Minibinder variants against a stress-response A/B barrel protein

The target is a stress-response A/B barrel domain-containing protein from leotiomyceta.

Target sequence: MPLYHVVLFKLKPSVTAEQSAELTKKAYAMVTKIPGLSKISVGPPLPATVHRSKEFNLGIVAILEKPEDLAGYATHPAHMEVQDYRQDLCEDTLVYDLVFDS

Starting binder sequence: SRREEIKRRMLEAVDRIEERLKAARRAAVLKMQALGEAAGLSPEVTAFRLSGVDDYFERQFRIIKRLRRAAENFR

The structures and binding effects described here, however plausible, are computed predictions and have not been measured.

1. K22Q+E58N+F61Y alters three binder residues: Lys22 in helix 1, which forms a salt bridge with target Asp88, and Glu58 and Phe61 in helix 2, which meet target Arg86 and Gln87 respectively. The variant is predicted to bind far worse than the starting design. It has no reliable modelled position, and the loss cannot be assigned to any one substitution.

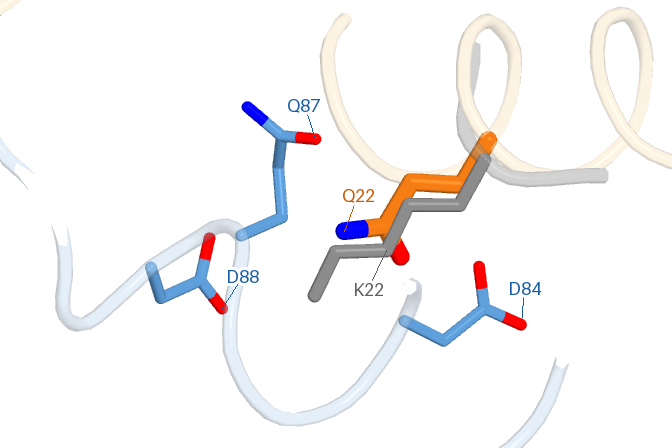
K22Q overlaid on the parent pose, with the old side chain gray, the new one orange, and target Asp84, Gln87 and Asp88 blue. Each close-up shows one of several predicted models, with close polar atoms joined by dashes; a bond that most other predictions lack is treated as absent in the text.

2. In E19R+D54N+E58D, the original Glu19 sits near the like charge of target Asp88, Asp54 hydrogen-bonds to target Gln83, and Glu58 pairs with target Arg86. The modelled interaction gets weaker. The new contacts are uncertain, but any relief of repulsion at position 19 seems outweighed by other effects of the combination.

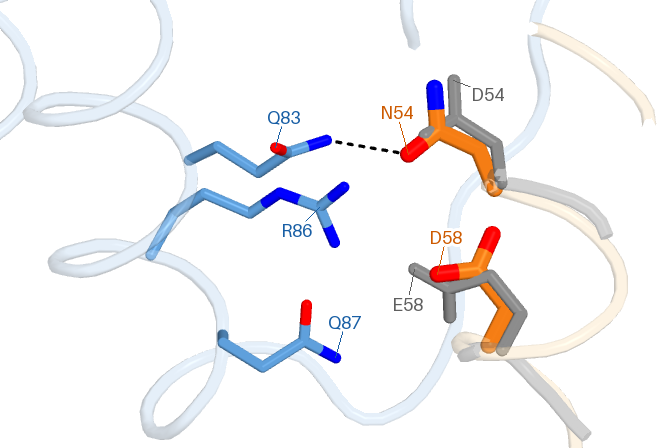
E58D and D54N with target Gln83, Arg86 and Gln87.

3. R25T replaces a helix 1 arginine that lies against target Gln83, forms a salt bridge with Asp84 and hydrogen-bonds to Gln87, while close to the target's positive Arg86. This variant is expected to be a much weaker binder. Its placement is unresolved, but threonine probably lacks the reach and charge to keep those partners.

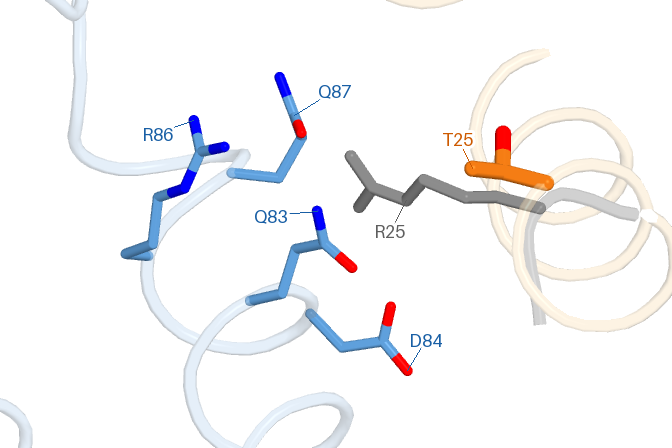
R25T overlaid on the parent pose, with target Gln83, Asp84, Arg86 and Gln87.

4. F61L exchanges the helix 2 ring that rests on target Gln87 for an aliphatic side chain. The variant is predicted to bind far more weakly. No dependable structure emerges, though the result suggests that the ring's size or flat face matters beyond its hydrophobicity.

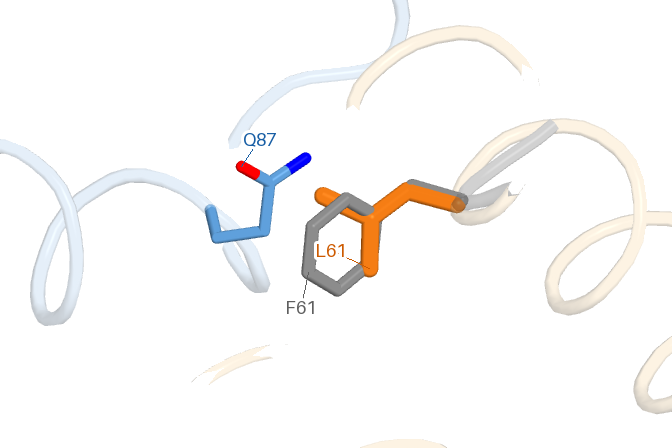
F61L overlaid on the parent pose, with target Gln87.

5. R25Y puts an aromatic residue where the binder's arginine engages target Gln83, Asp84 and Gln87. The modelled interaction gets much weaker, and its geometry is uncertain. Tyrosine is large and can hydrogen-bond, so those properties alone apparently cannot stand in for a flexible, charged side chain.

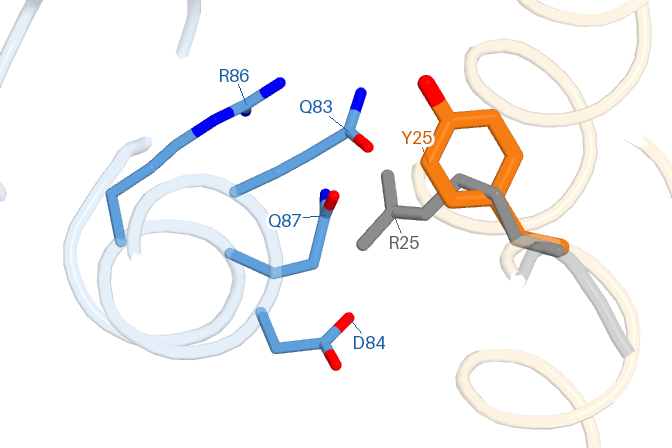
R25Y overlaid on the parent pose, with target Gln83, Asp84, Arg86 and Gln87.

6. R25L swaps the same arginine, with its packing against target Gln83 and its bonds to Asp84 and Gln87, for a hydrocarbon. The variant is predicted to bind far worse and cannot be placed reliably. Threonine, tyrosine and leucine differ widely in shape, which points to the lost charge and polar network as their shared problem.

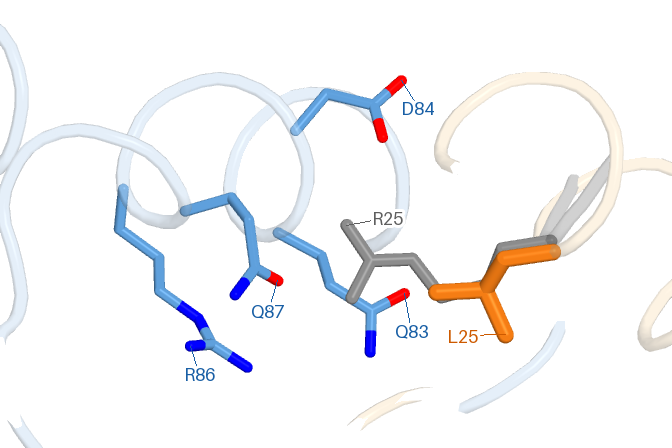
R25L overlaid on the parent pose, with target Gln83, Asp84, Arg86 and Gln87.

7. L50F enlarges a helix 2 residue that nestles against target Ala71 and Thr75. The result is expected to be a weaker binder. Where the ring settles is unclear, but it may be too bulky or rigid for this close approach between helices.

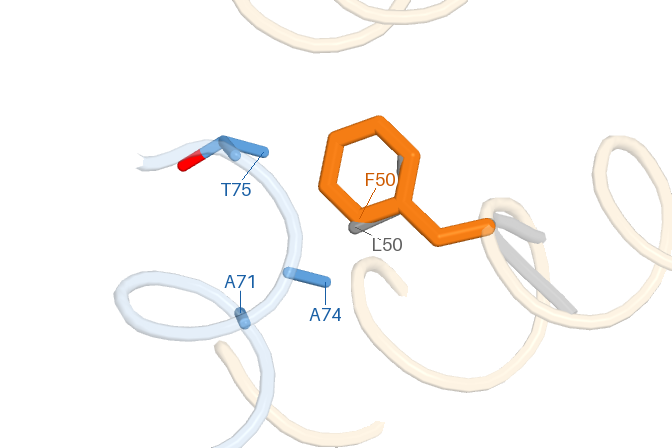
L50F with target Ala71, Ala74 and Thr75.

8. R25S+T46F+A47I shortens the binder's Arg25, a partner of target Asp84, and enlarges Thr46 and Ala47, which touch target Ala71 and Leu70 respectively. The modelled interaction gets far weaker, with no trustworthy arrangement of the chains. Losing Arg25 could be enough, so little can be inferred about the other two positions.

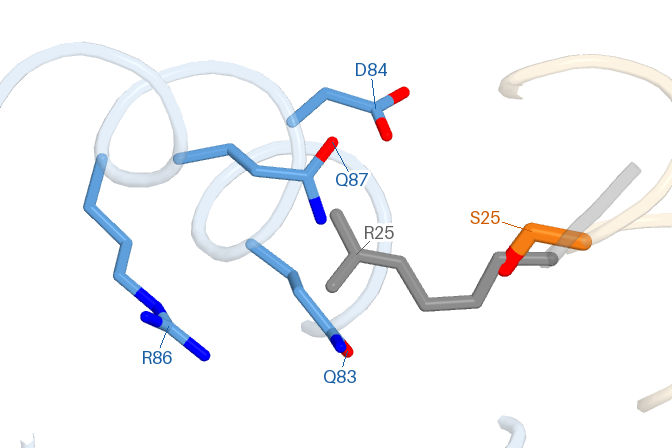
R25S with target Gln83, Asp84, Arg86 and Gln87.

9. R25N+R26H+F61L replaces both helix 1 arginines that pair with target Asp84, along with the ring against target Gln87. This variant is predicted to bind much more weakly. Its contacts are unresolved, but the outcome agrees with the single substitutions at binder positions 25 and 61 and does not isolate His26.

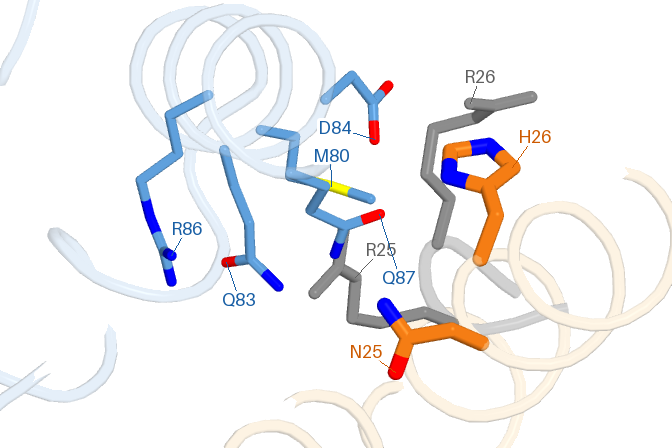
R25N and R26H with target Met80, Gln83, Asp84, Arg86 and Gln87.

10. R26L changes only the binder's Arg26, which lies along target Met80 and forms a salt bridge with Asp84. A far weaker binder is expected, and the starting design remains the parent sequence. No reliable pose is available, but since leucine could plausibly still cover Met80, the missing charge is the likelier cause.

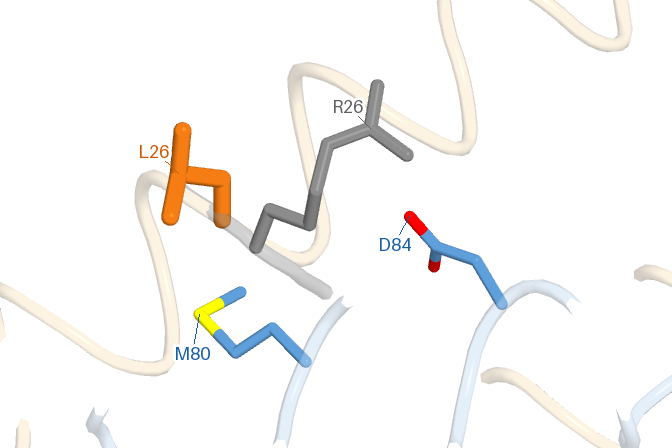
R26L with target Met80 and Asp84.

11. V29L lengthens a helix 1 residue that contacts target Thr75 and Met80. The variant is predicted to bind far better and becomes the parent sequence. Leu29 keeps only the Met80 contact, and binder Lys22 stops packing against target Gln87, so the contacts do not explain the gain. Removing a β-branched residue may favor the helix or ease its fit.

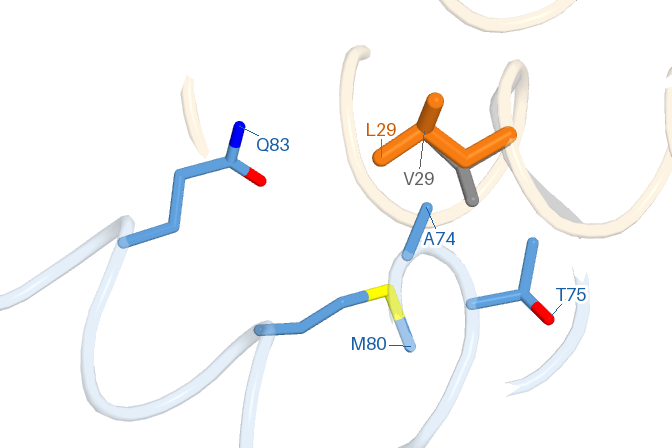
V29L with target Ala74, Thr75, Met80 and Gln83.

12. L29A trims that leucine, which leans on target Met80, to a methyl group. Predicted binding is about the same, and the parent keeps Leu29. Ala29 only grazes target Thr75 and Met80, so bulk here appears unnecessary. Alanine and leucine both suit helices better than valine, supporting the idea that β-branching is the drawback.

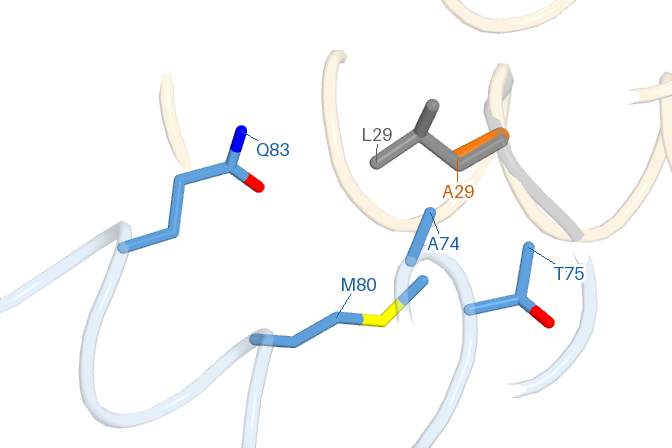
L29A with target Ala74, Thr75, Met80 and Gln83.

13. E58N+F61S+K65I alters helix 2, where Glu58 bonds to target Arg86 and Gln87, Phe61 covers Gln87, and Lys65 hydrogen-bonds to the backbone of target Glu91. The modelled interaction gets much weaker. Asn58 hydrogen-bonds to Arg86, Ser61 scarcely reaches Gln87, and Ile65 meets target Lys12 and Glu91. Salt bridges appear elsewhere, but binder Arg25 loses its bridge to target Asp84. Losing the ring probably contributes, given F61L.

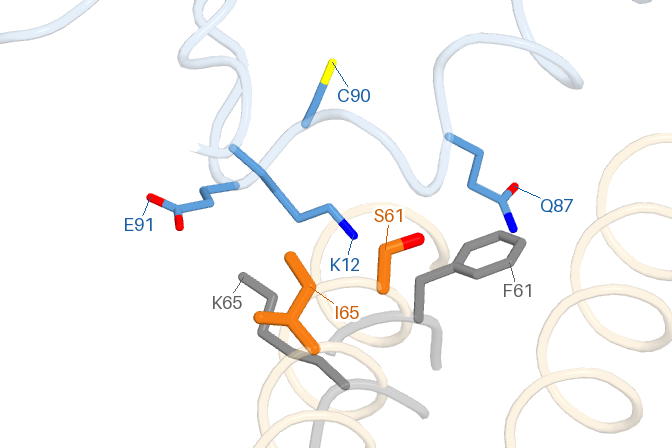
K65I and F61S with target Lys12, Gln87, Cys90 and Glu91.

14. E18S replaces a helix 1 glutamate near the negatively charged target Asp88. The variant is predicted to bind more tightly and is carried forward. Ser18 hydrogen-bonds to Asp88, and binder Arg68 gains a salt bridge with the same residue, although it also approaches target Lys12. Trading repulsion for a hydrogen bond is the likely benefit.

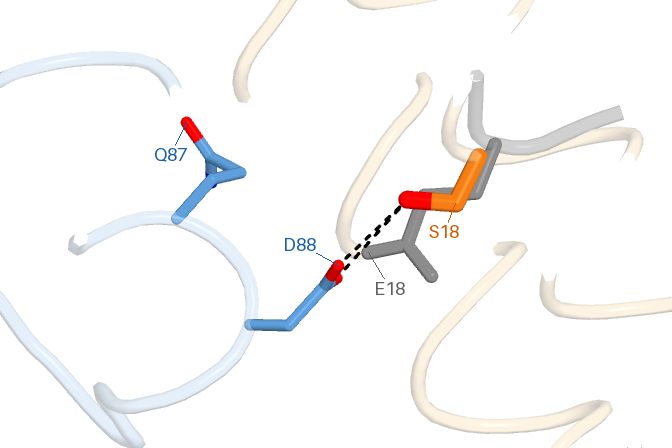
E18S with target Gln87 and Asp88.

15. K22Y+A47V+R68W replaces the binder's Lys22 and Arg68, both paired with target Asp88, and Ala47, which touches target Leu70. The variant is predicted to bind far worse. Tyr22 lies against target Asp84 and Gln87 and hydrogen-bonds to Asp88, Val47 adds contact with target Ala71, and Trp68 finds no lasting partner. Binder Ser18 also loses its hydrogen bond. Poorer pairing around Asp88 is a plausible cause, though no substitution is isolated.

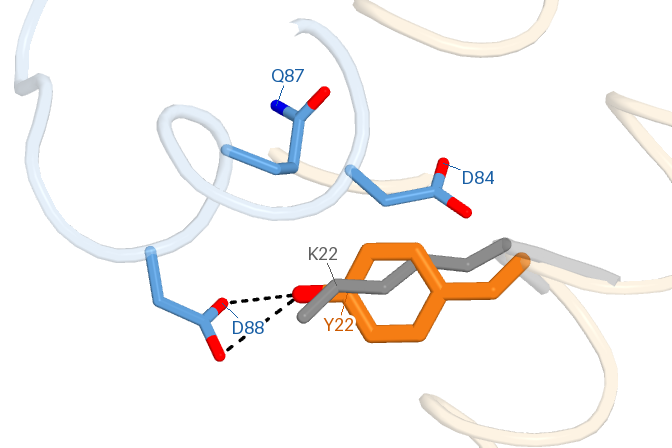
K22Y with target Asp84, Gln87 and Asp88.

16. R26I+D54L+K65N changes binder residues that bond to target Asp84, Gln83 and Glu91 respectively. The modelled interaction gets weaker. Ile26 retains packing against target Met80 without the salt bridge, Leu54 only brushes Gln83, and Asn65 hydrogen-bonds to target Lys12 and the Cys90 backbone. These contacts, and a new bridge from binder Arg62 to target Asp92, apparently do not repay the losses.

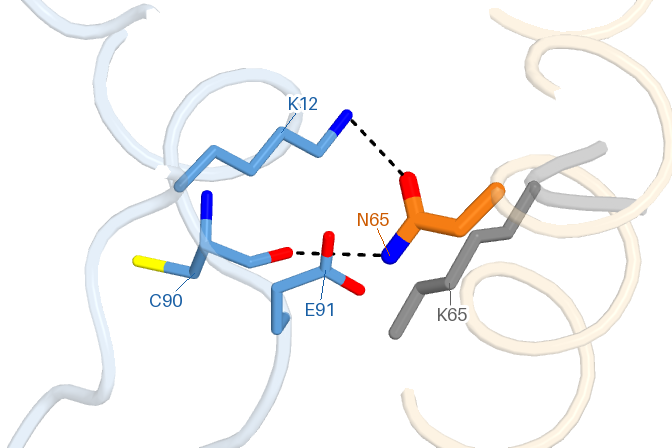
K65N with target Lys12, Cys90 and Glu91.

17. E44L+V45E+I63P alters three helix 2 residues, none in steady contact with the target in the parent. The variant is expected to be a stronger binder and becomes the parent sequence. Leu44 rests against target Pro67, while Glu45 and Pro63 make no persistent contact. Target Gln87 regains packing with binder Lys22 and loses its hydrogen bond to Glu58. The new hydrophobic contact may help, but the effects cannot be separated, and proline usually disrupts helices.

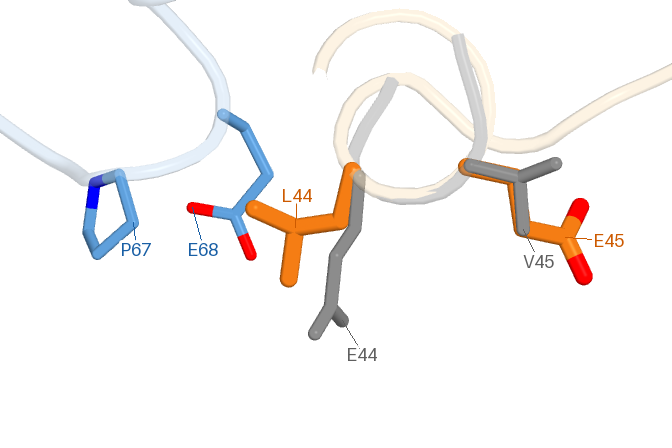
E44L and V45E with target Pro67 and Glu68.

18. E58Q neutralizes the helix 2 glutamate that pairs with target Arg86. Predicted binding is essentially unchanged, so the parent keeps Glu58. Gln58 makes only glancing contact with target Asp92 and Thr93, which suggests that the salt bridge contributes little in this background.

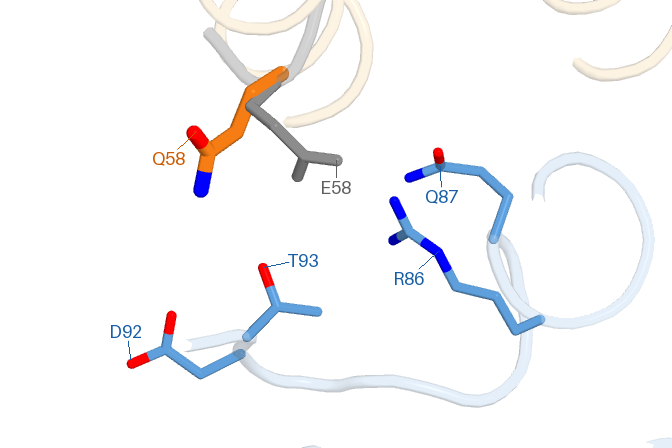
E58Q with target Arg86, Gln87, Asp92 and Thr93.

The best design overall carries E18S+V29L+E44L+V45E+I63P. It has a confidently modelled interface and is predicted to bind far better than the starting design.

Final binder sequence: SRREEIKRRMLEAVDRISERLKAARRAALLKMQALGEAAGLSPLETAFRLSGVDDYFERQFRPIKRLRRAAENFR

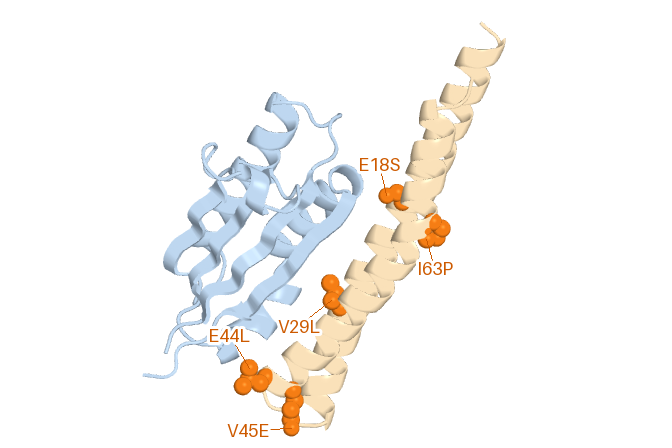
The final complex, with the target pale blue, the binder pale orange, and side chains that differ from the start as orange spheres.

The predictions favor a binder that meets target Asp84 and Asp88 with long, positive side chains. The evidence is clearest for binder Arg25 and Arg26, where every single substitution tried is very costly. Lys22 and Arg68 pair with Asp88 but are tested only in combinations. At nearby binder position 18, a small, neutral hydrogen-bond donor is preferred to an acid.

For packing, the predictions favor binder Phe61 against target Gln87 and Leu50 against target Ala71 and Thr75. Binder position 29, beside target Met80, accepts leucine or alanine. Leu44 against target Pro67 is reasonable to keep, although its benefit is not separated from those of Glu45 and Pro63. Binder position 58 tolerates glutamine in place of glutamate.

The models argue against removing either arginine facing target Asp84, placing glutamate at binder position 18 or valine at 29, enlarging Leu50 to phenylalanine, and giving up the ring at position 61.